# An antibody Fv against a DUF427 domain-containing protein

The binder covers a surface made mostly of loops, with a little strand and helix, on a DUF427 domain-containing protein from Polyporales. Aspartates give this patch a negative charge, and valine, proline and alanine provide nonpolar surface beside them. Every structure and binding outcome here comes from computation rather than experiment.

Target sequence: MTVGINQHSAPDAVAFFWHNIMVKVSLSGTVLADSDDTITVEGNHYFPPDAVNAAALTPSTTHTTCPYKGVASYYNATLNGKTVVNDVAWYYPEPKEAANAIGGYVAFYKSKVDIDE

Starting Fv: VH: DVQLQESGPSLVKPSQTLSLTCSVTGDSITRGSWSWIRKFPGNRLEYMGFVFSDGTPVYNPSLKSRISITRDTSKNQYYLDLNSVTTEDTATYYCANRRTDYWGQGTLVTVSA VL: DIVLTQSPATLSVTPGNSVSLSCRASQSINGFLHWYQQKSHESPRLLIKYASTLESGIPSRFSGSGSGTDFTLSINSVETEDFGMYFCQQAQEQIRTFGGGTKLEIK

Computed backbone of the complex, before any changes:
Amino acid sequence: MTVGINQHSAPDAVAFFWHNIMVKVSLSGTVLADSDDTITVEGNHYFPPDAVNAAALTPSTTHTTCPYKGVASYYNATLNGKTVVNDVAWYYPEPKEAANAIGGYVAFYKSKVDIDE
Amino acid sequence: DVQLQESGPSLVKPSQTLSLTCSVTGDSITRGSWSWIRKFPGNRLEYMGFVFSDGTPVYNPSLKSRISITRDTSKNQYYLDLNSVTTEDTATYYCANRRTDYWGQGTLVTVSA
Amino acid sequence: DIVLTQSPATLSVTPGNSVSLSCRASQSINGFLHWYQQKSHESPRLLIKYASTLESGIPSRFSGSGSGTDFTLSINSVETEDFGMYFCQQAQEQIRTFGGGTKLEIK
Repeated sequence: MTVGINQHSAPDAVAFFWHNIMVKVSLSGTVLADSDDTITVEGNHYFPPDAVNAAALTPSTTHTTCPYKGVASYYNATLNGKTVVNDVAWYYPEPKEAANAIGGYVAFYKSKVDIDE
Repeated sequence: DVQLQESGPSLVKPSQTLSLTCSVTGDSITRGSWSWIRKFPGNRLEYMGFVFSDGTPVYNPSLKSRISITRDTSKNQYYLDLNSVTTEDTATYYCANRRTDYWGQGTLVTVSA
Repeated sequence: DIVLTQSPATLSVTPGNSVSLSCRASQSINGFLHWYQQKSHESPRLLIKYASTLESGIPSRFSGSGSGTDFTLSINSVETEDFGMYFCQQAQEQIRTFGGGTKLEIK
């Protein structure tokens, strides 16, 4: 389990692993994302923005800063018009150079969602 | 290798429902996301919508009141229903995966009285 | 809606010469832009994904560049098999959109 303090043990190069297998994210039986074109960074699956369920995600006011990736923006999970999980997912709209490959991609907190691969 | 094949009528009368089938071979449709695209005369392409791997649909807002995309996992098929067609729905219809990196052959559907 | 404007509408070229095709987005789509080729009586074929990544099996004479709103597909030393339609596609949103196309034809 990631502690949530943005730990990074190897800052010189961010390792990227492209997946060609389907990865699915769901919450309470609702799909939040699925794609066979994800990037894995630091153990997290990053989804292209067109693969996320926009009807189930709403912008959060939360922002955090990673010294290597840049400023993360967040989504809340919204089901049936109600927010059910705060800060369920994050993305880097303007990444720093080391994270250019995941700019705009969306990742989900493993502790807040169901991830199947 | 995954292969997709469209089937259905080539001629539909105005006000009827256009119904097409995409047969998928080489993988289970429950392990992918699947879309319908059409190409009008004059070479304009339109992404009509797709289903997530659990069958949840996402539709182009321009078609939302008329379009339905469903599937039958036991037949490994997914379907397009487009209601209340007009001659402006005449197009070549393609099934494809959501990312549109594999496509079926396409089937021409003409809407005419 | 994100509108993709392709230019020119038609491009006539003698085989062996190089060409560039333009795609402009009405708002930033970052690098979420793909290029397709469609020849007569065929389905579209993915050439370039994410603005600049060559799809497996596509000849190296094809290349893509750009980000944000302005994108270019380049074909070095056009071959006779390259004539046909070329479409850009944005993948920033769930419902993707295509440009109007550029017809590449023999001069």

Binder residues carry H: for the heavy chain or L: for the light chain, and target residues have no prefix. Numbering is sequential along each chain. Each trial mutates the best design so far, called the reference, and is compared with it.

## The acidic patch and the heavy-chain loops

Trial 1. Claim: mutating L:Ala91 to Asn and L:Arg96 to Tyr gives a better binder than the reference. Agree or disagree?

Result: Disagree; it is predicted to bind worse. In CDR-L3, L:Arg96 forms a salt bridge with target Asp50. Tyrosine offers a hydrogen bond and packing instead, and L:Asn91 also rests against Asp50, but both are neutral. H:Arg98 loses its bridge to Asp50 too, so poorer charge pairing is a plausible cause.

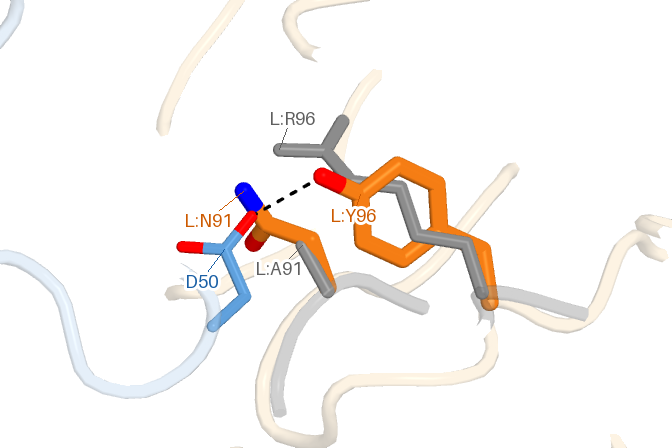
L:Arg96 to Tyr and L:Ala91 to Asn beside Asp50, with old side chains gray, new ones orange and the target blue. Throughout, dashed lines are the polar contacts of just the one model drawn; the text counts only contacts that most of the models share.

Trial 2. Would H:Arg31 to Met and H:Thr56 to Tyr leave the Fv binding any differently from the reference?

Result: Yes, far more weakly, by prediction. H:Arg31 in CDR-H1 only grazes target Met22, as H:Thr56 in CDR-H2 does Val31. The variant cannot be placed reliably on the target, and such faint contacts do not explain so large a loss.

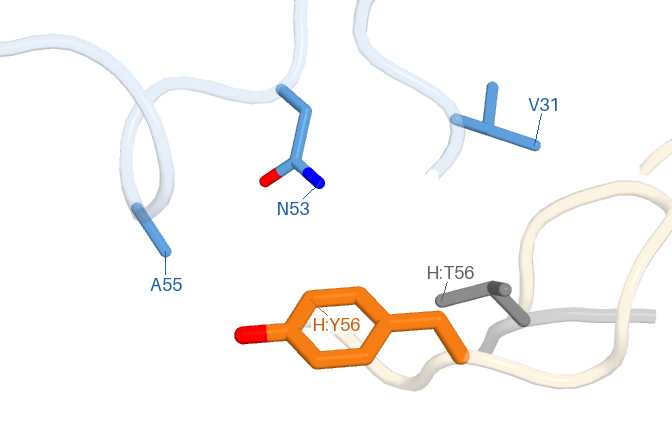
H:Thr56 to Tyr, with target Val31, Asn53 and Ala55.

Trial 3. Do H:Phe52 to Trp and L:Gln92 to Val leave affinity intact?

Result: Yes, predicted affinity is about the same, and the reference stays. H:Phe52 in CDR-H2 lies against target Val31, Asp34 and Asn53, and the larger indole also reaches Ala51 and Val52. Either residue at L:92 merely skims Pro49 and Asp50. Elsewhere, hydrogen bonds are gained and lost and H:Asp101 comes near the like-charged Asp36, which may offset the broader packing.

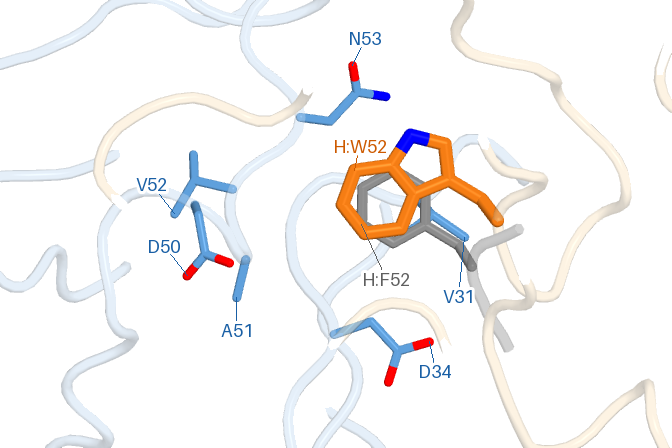
H:Phe52 to Trp, with target Val31, Asp34 and Asp50 through Asn53.

Trial 4. What happens to binding with H:Phe50 to Ser and H:Ser53 to Leu?

Result: It is predicted to fall sharply, and no dependable complex emerges. In CDR-H2, H:Ser53 hydrogen bonds to target Asp34, and leucine would put nonpolar bulk beside that carboxylate. H:Phe50 hardly meets Asp50, though its ring might support the binder's own structure. Either mutation could be responsible.

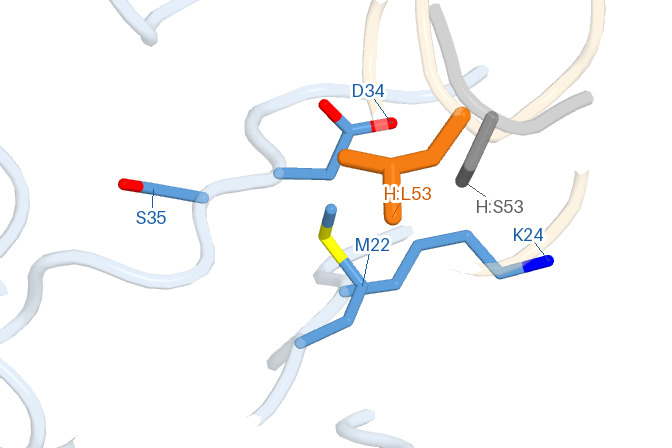
H:Ser53 to Leu, overlaid on the reference pose, with target Met22, Lys24, Asp34 and Ser35.

Trial 5. Can you explain what H:Phe52 to Tyr and L:Phe32 to Asn do to binding?

Result: They severely impair predicted binding, leaving the pose uncertain. L:Phe32 in CDR-L1 covers target Pro49, Gly104 and Tyr105, a job that a small polar amide probably cannot do. Tyrosine keeps a ring at H:52, but harm from its added hydroxyl cannot be excluded.

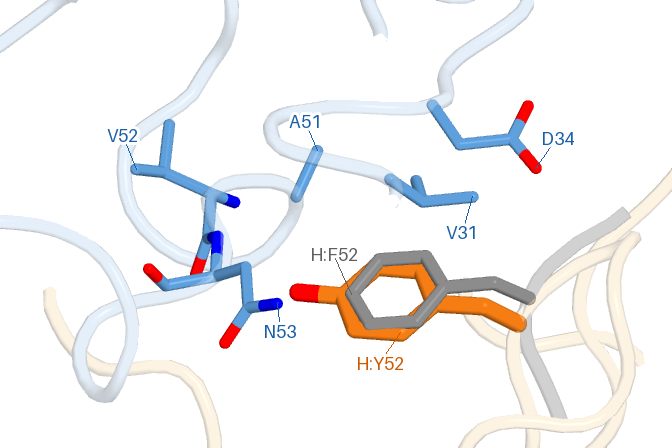
H:Phe52 to Tyr, with target Val31, Asp34 and Ala51 through Asn53.

## The light-chain rim and the aspartate contacts

Trial 6. How should we understand the effect of L:Asn30 to Tyr and L:Ala91 to Gly on recognition of the target?

Result: Predicted recognition improves, and both mutations enter the reference. L:Asn30 in CDR-L1 has no lasting contact, whereas tyrosine lies against target Pro93, Gly103 and Gly104 and hydrogen bonds to the Pro93 backbone. Proline rings and exposed glycine backbone suit an aromatic face. L:91 stays at the fringe of Pro49 and Asp50, so tyrosine is the likelier contributor, although it is not tested alone.

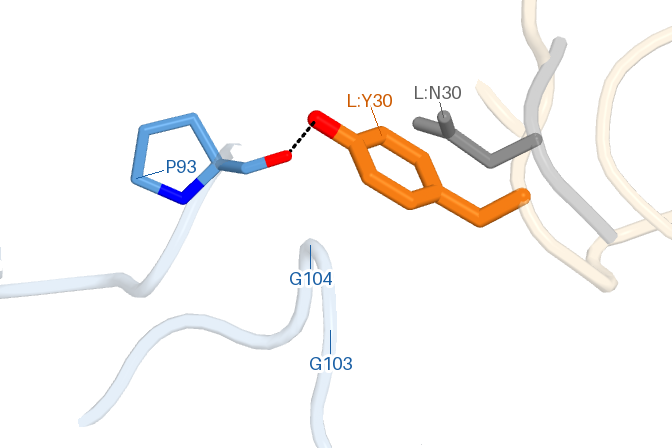
L:Asn30 to Tyr, with target Pro93, Gly103 and Gly104.

Trial 7. Claim: H:Arg99 to His with L:Gln94 to Thr makes a better binder than the reference. Agree or disagree?

Result: Disagree; computed binding is about equal, and neither is kept. H:Arg99 in CDR-H3 forms salt bridges with target Asp36 and Asp37, while histidine only brushes the surface. L:Thr94 retains a hydrogen bond to the Val52 backbone but gives up packing against Ala54. H:Arg98 moves its salt bridge from Asp50 to Asp34, and L:Lys49 pairs with Asp37, so neighbouring positive charges may compensate.

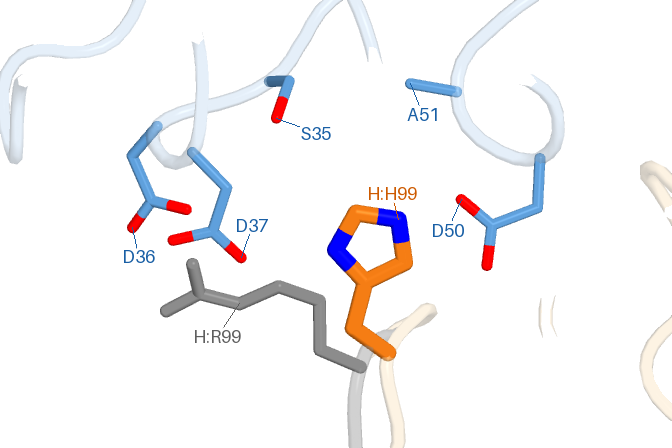
H:Arg99 to His, with target Ser35, Asp36, Asp37, Asp50 and Ala51.

Trial 8. Would H:Ser33 to Ala and H:Ser53 to Gly leave the Fv binding any differently?

Result: Yes, it is expected to bind more weakly. In this reference, H:Ser33 in CDR-H1 has only slight contact with target Asp34, while H:Ser53 hydrogen bonds to it. Neither replacement holds a contact, and nearby CDR-H2 packing against Val31 and Asn53 thins. This suggests that Asp34 needs a hydrogen bond donor here.

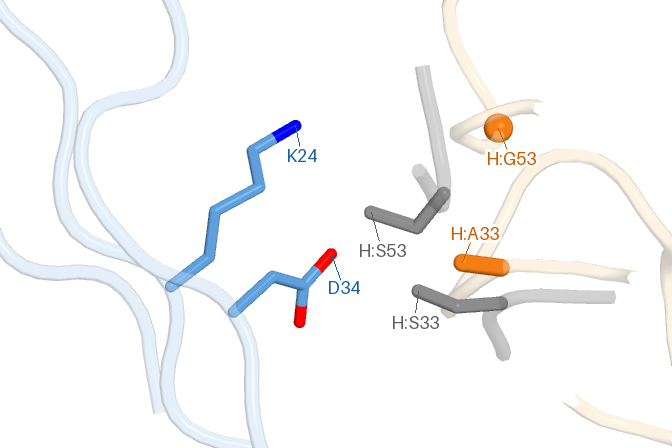
H:Ser53 to Gly and H:Ser33 to Ala, with target Lys24 and Asp34.

Trial 9. Do H:Ser33 to Asp and H:Arg98 to Trp leave affinity intact?

Result: No, predicted affinity drops steeply, with no trustworthy pose. H:Arg98 in CDR-H3 engages both the charge and the backbone of target Asp50 and rests against Ala51. Tryptophan is bulky and neutral, and H:Asp33 would face Asp34. Both mutations make the binder more negative, probably a poor match for this acidic patch.

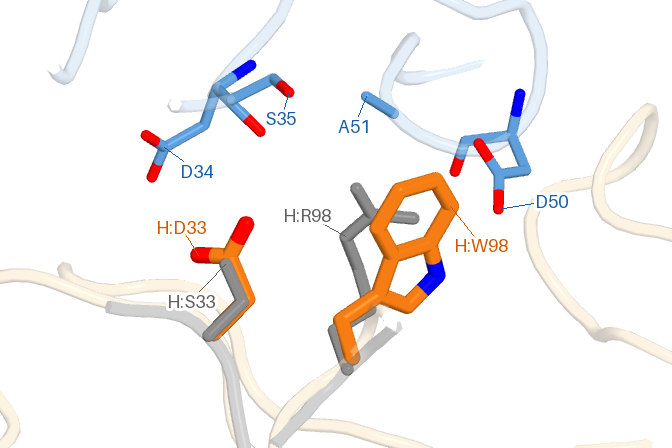
H:Arg98 to Trp and H:Ser33 to Asp, overlaid on the reference pose, with target Asp34, Ser35, Asp50 and Ala51.

Trial 10. What happens to binding with H:Arg98 to Tyr and L:Tyr50 to Glu?

Result: Modelled binding goes far down, and the Fv finds no convincing placement. L:Tyr50 in CDR-L2 hydrogen bonds to target Asp37 and packs against it, where glutamate would likely be repelled. The H:Arg98 charge beside Asp50 is also removed. As in trial 9, the lost arginine and the added acid cannot be judged separately.

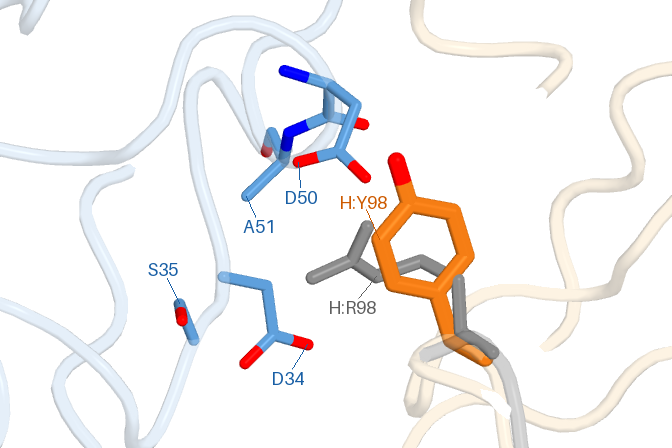
H:Arg98 to Tyr, overlaid on the reference pose, with target Asp34, Ser35, Asp50 and Ala51.

Trial 11. Can you explain what H:Ser33 to Gly and L:Tyr50 to Asn do to binding?

Result: They impair predicted binding. Asparagine scarcely reaches target Asp37, losing the tyrosine's hydrogen bond and packing, while glycine gives up a marginal contact with Asp34. Polarity without reach seems insufficient at L:50, though the glycine may share the blame.

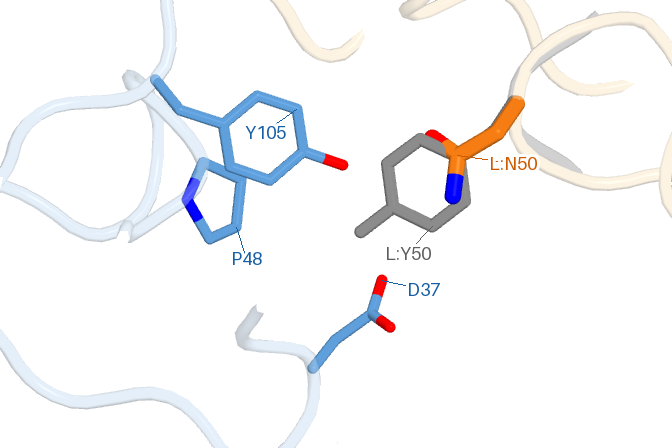
L:Tyr50 to Asn, with target Asp37, Pro48 and Tyr105.

## The Pro48 to Ala54 segment and its neighbours

Trial 12. How should we understand the effect of H:Ser33 to Gln and H:Phe52 to Trp on recognition?

Result: Predicted recognition improves, and the pair is carried forward. The longer glutamine hydrogen bonds to the backbone of target Asp34. Tryptophan extends the packing at H:52 from Val31 and Asn53 to Asp34, Ala51 and Val52. Elsewhere, L:Lys49 gains a salt bridge with Asp37 while H:Arg98 loses its bridge to Asp50. The same tryptophan brings no net gain in trial 3, so its value may depend on the accompanying residues.

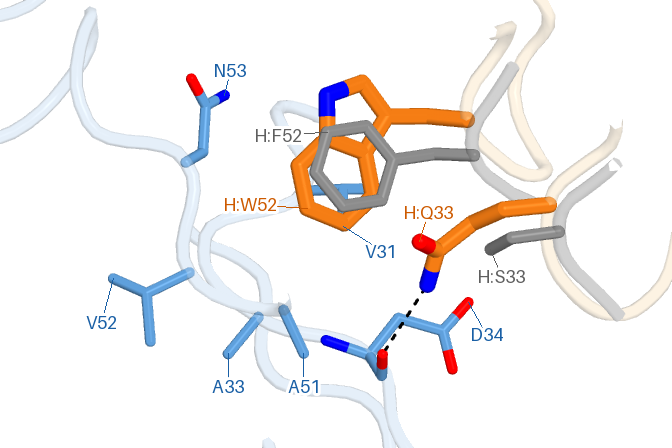
H:Phe52 to Trp and H:Ser33 to Gln, with target Val31, Ala33, Asp34 and Ala51 through Asn53.

Trial 13. Claim: L:Gly91 to Arg with L:Gln94 to Met makes a better binder than the reference. Agree or disagree?

Result: Agree, it is predicted to bind better, and it becomes the reference. Where glycine hardly meets target Asp50, arginine forms a salt bridge, perhaps filling the role H:Arg98 has vacated. Methionine trades a hydrogen bond to the Val52 backbone for packing along Val52, Asn53 and Ala54. The L:Lys49 bridge to Asp37 disappears. Either mutation, or both, could supply the gain.

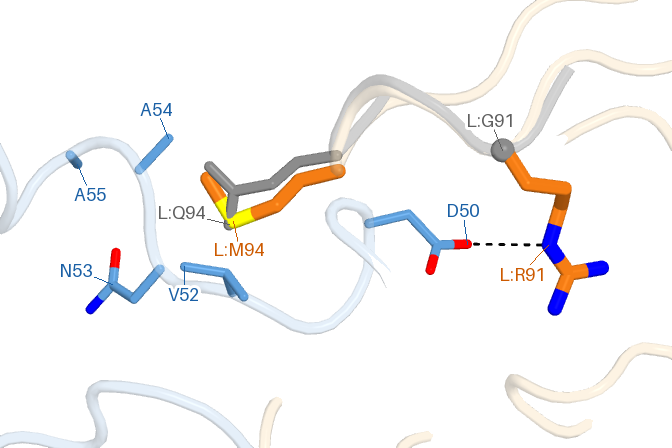
L:Gln94 to Met and L:Gly91 to Arg, with target Asp50 and Val52 through Ala55.

Trial 14. Would H:Gly32 to Asn and L:Tyr50 to Trp leave the Fv binding any differently?

Result: No, predicted binding is essentially unchanged, so the reference stands. Either residue at H:32 just skims target Met22. L:Trp50 loses the hydrogen bond to Asp37 but still lies against it and reaches Pro48. Meanwhile H:Gln33 loses its hydrogen bond to Asp34, and L:Phe32 its packing against Pro48. A large aromatic ring appears to preserve much of what L:50 provides.

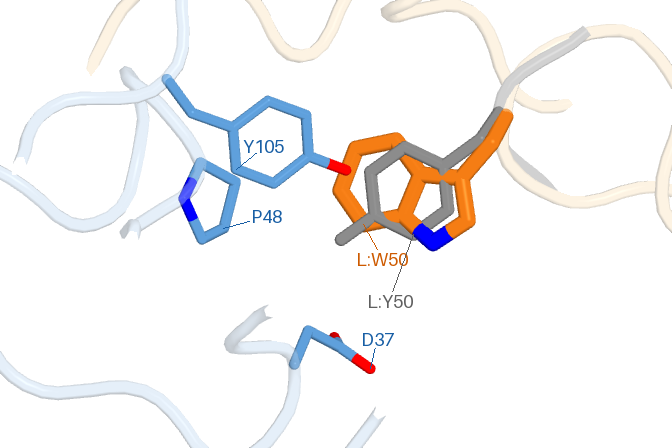
L:Tyr50 to Trp, with target Asp37, Pro48 and Tyr105.

Trial 15. Do H:Trp52 to Glu and H:Asp54 to Phe leave affinity intact?

Result: No, computed affinity drops greatly, and the complex cannot be modelled with confidence. Glutamate removes the indole spanning target Val31, Asp34 and Ala51 through Asn53, and would bring negative charge near Asp34. That is the likelier cause, since H:Asp54 only grazes Gly29 and Val31, but the phenylalanine may also fit poorly.

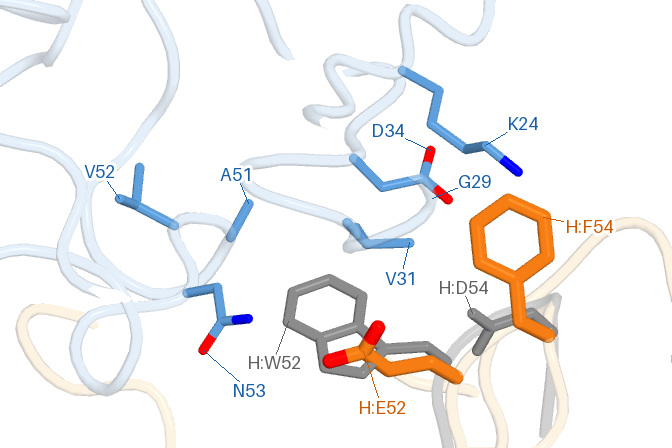
H:Trp52 to Glu and H:Asp54 to Phe, overlaid on the reference pose, with target residues including Gly29, Val31, Asp34 and Asn53.

## The whole interface

The best design comes from trial 13 and is predicted to bind far better than the start. It carries H:Ser33 to Gln, H:Phe52 to Trp, L:Asn30 to Tyr, L:Ala91 to Arg (by way of glycine) and L:Gln94 to Met.

Final Fv: VH: DVQLQESGPSLVKPSQTLSLTCSVTGDSITRGQWSWIRKFPGNRLEYMGFVWSDGTPVYNPSLKSRISITRDTSKNQYYLDLNSVTTEDTATYYCANRRTDYWGQGTLVTVSA VL: DIVLTQSPATLSVTPGNSVSLSCRASQSIYGFLHWYQQKSHESPRLLIKYASTLESGIPSRFSGSGSGTDFTLSINSVETEDFGMYFCQQRQEMIRTFGGGTKLEIK

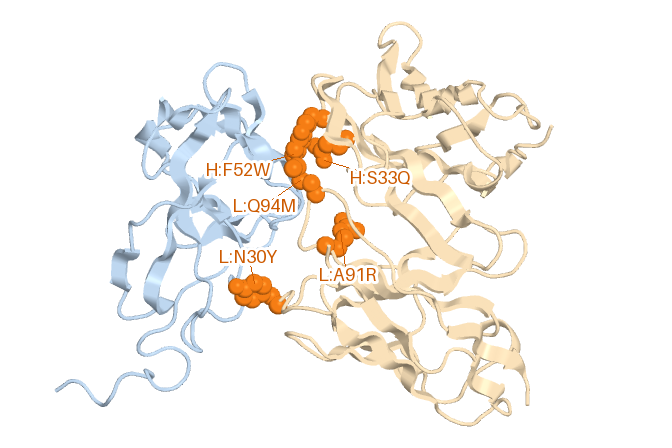
The final complex, with the target pale blue, the binder pale orange and side chains that differ from the start as orange spheres.

The predictions favor positive charges and hydrogen bond donors opposite the target's aspartates. L:Arg91 and L:Arg96 pair with Asp50, H:Arg98 holds its backbone, and H:Gln33 and H:Ser53 hydrogen bond to Asp34. H:Arg99 pairs with Asp36 and Asp37, though histidine is tolerated there in one variant.

Around these charges, they favor broad packing: tryptophan at H:52 over Val31 and Ala51 through Asn53, tyrosine at L:30 against Pro93, phenylalanine at L:32 over Pro49 and Tyr105, tyrosine or tryptophan at L:50 beside Asp37, and methionine at L:94 along Val52 through Ala54.

Because the mutations come in pairs, these individual preferences are inferences. Taken together, the predictions argue against adding acids near the aspartates, removing the donor at H:53, or replacing the contacting aromatic rings with smaller polar side chains.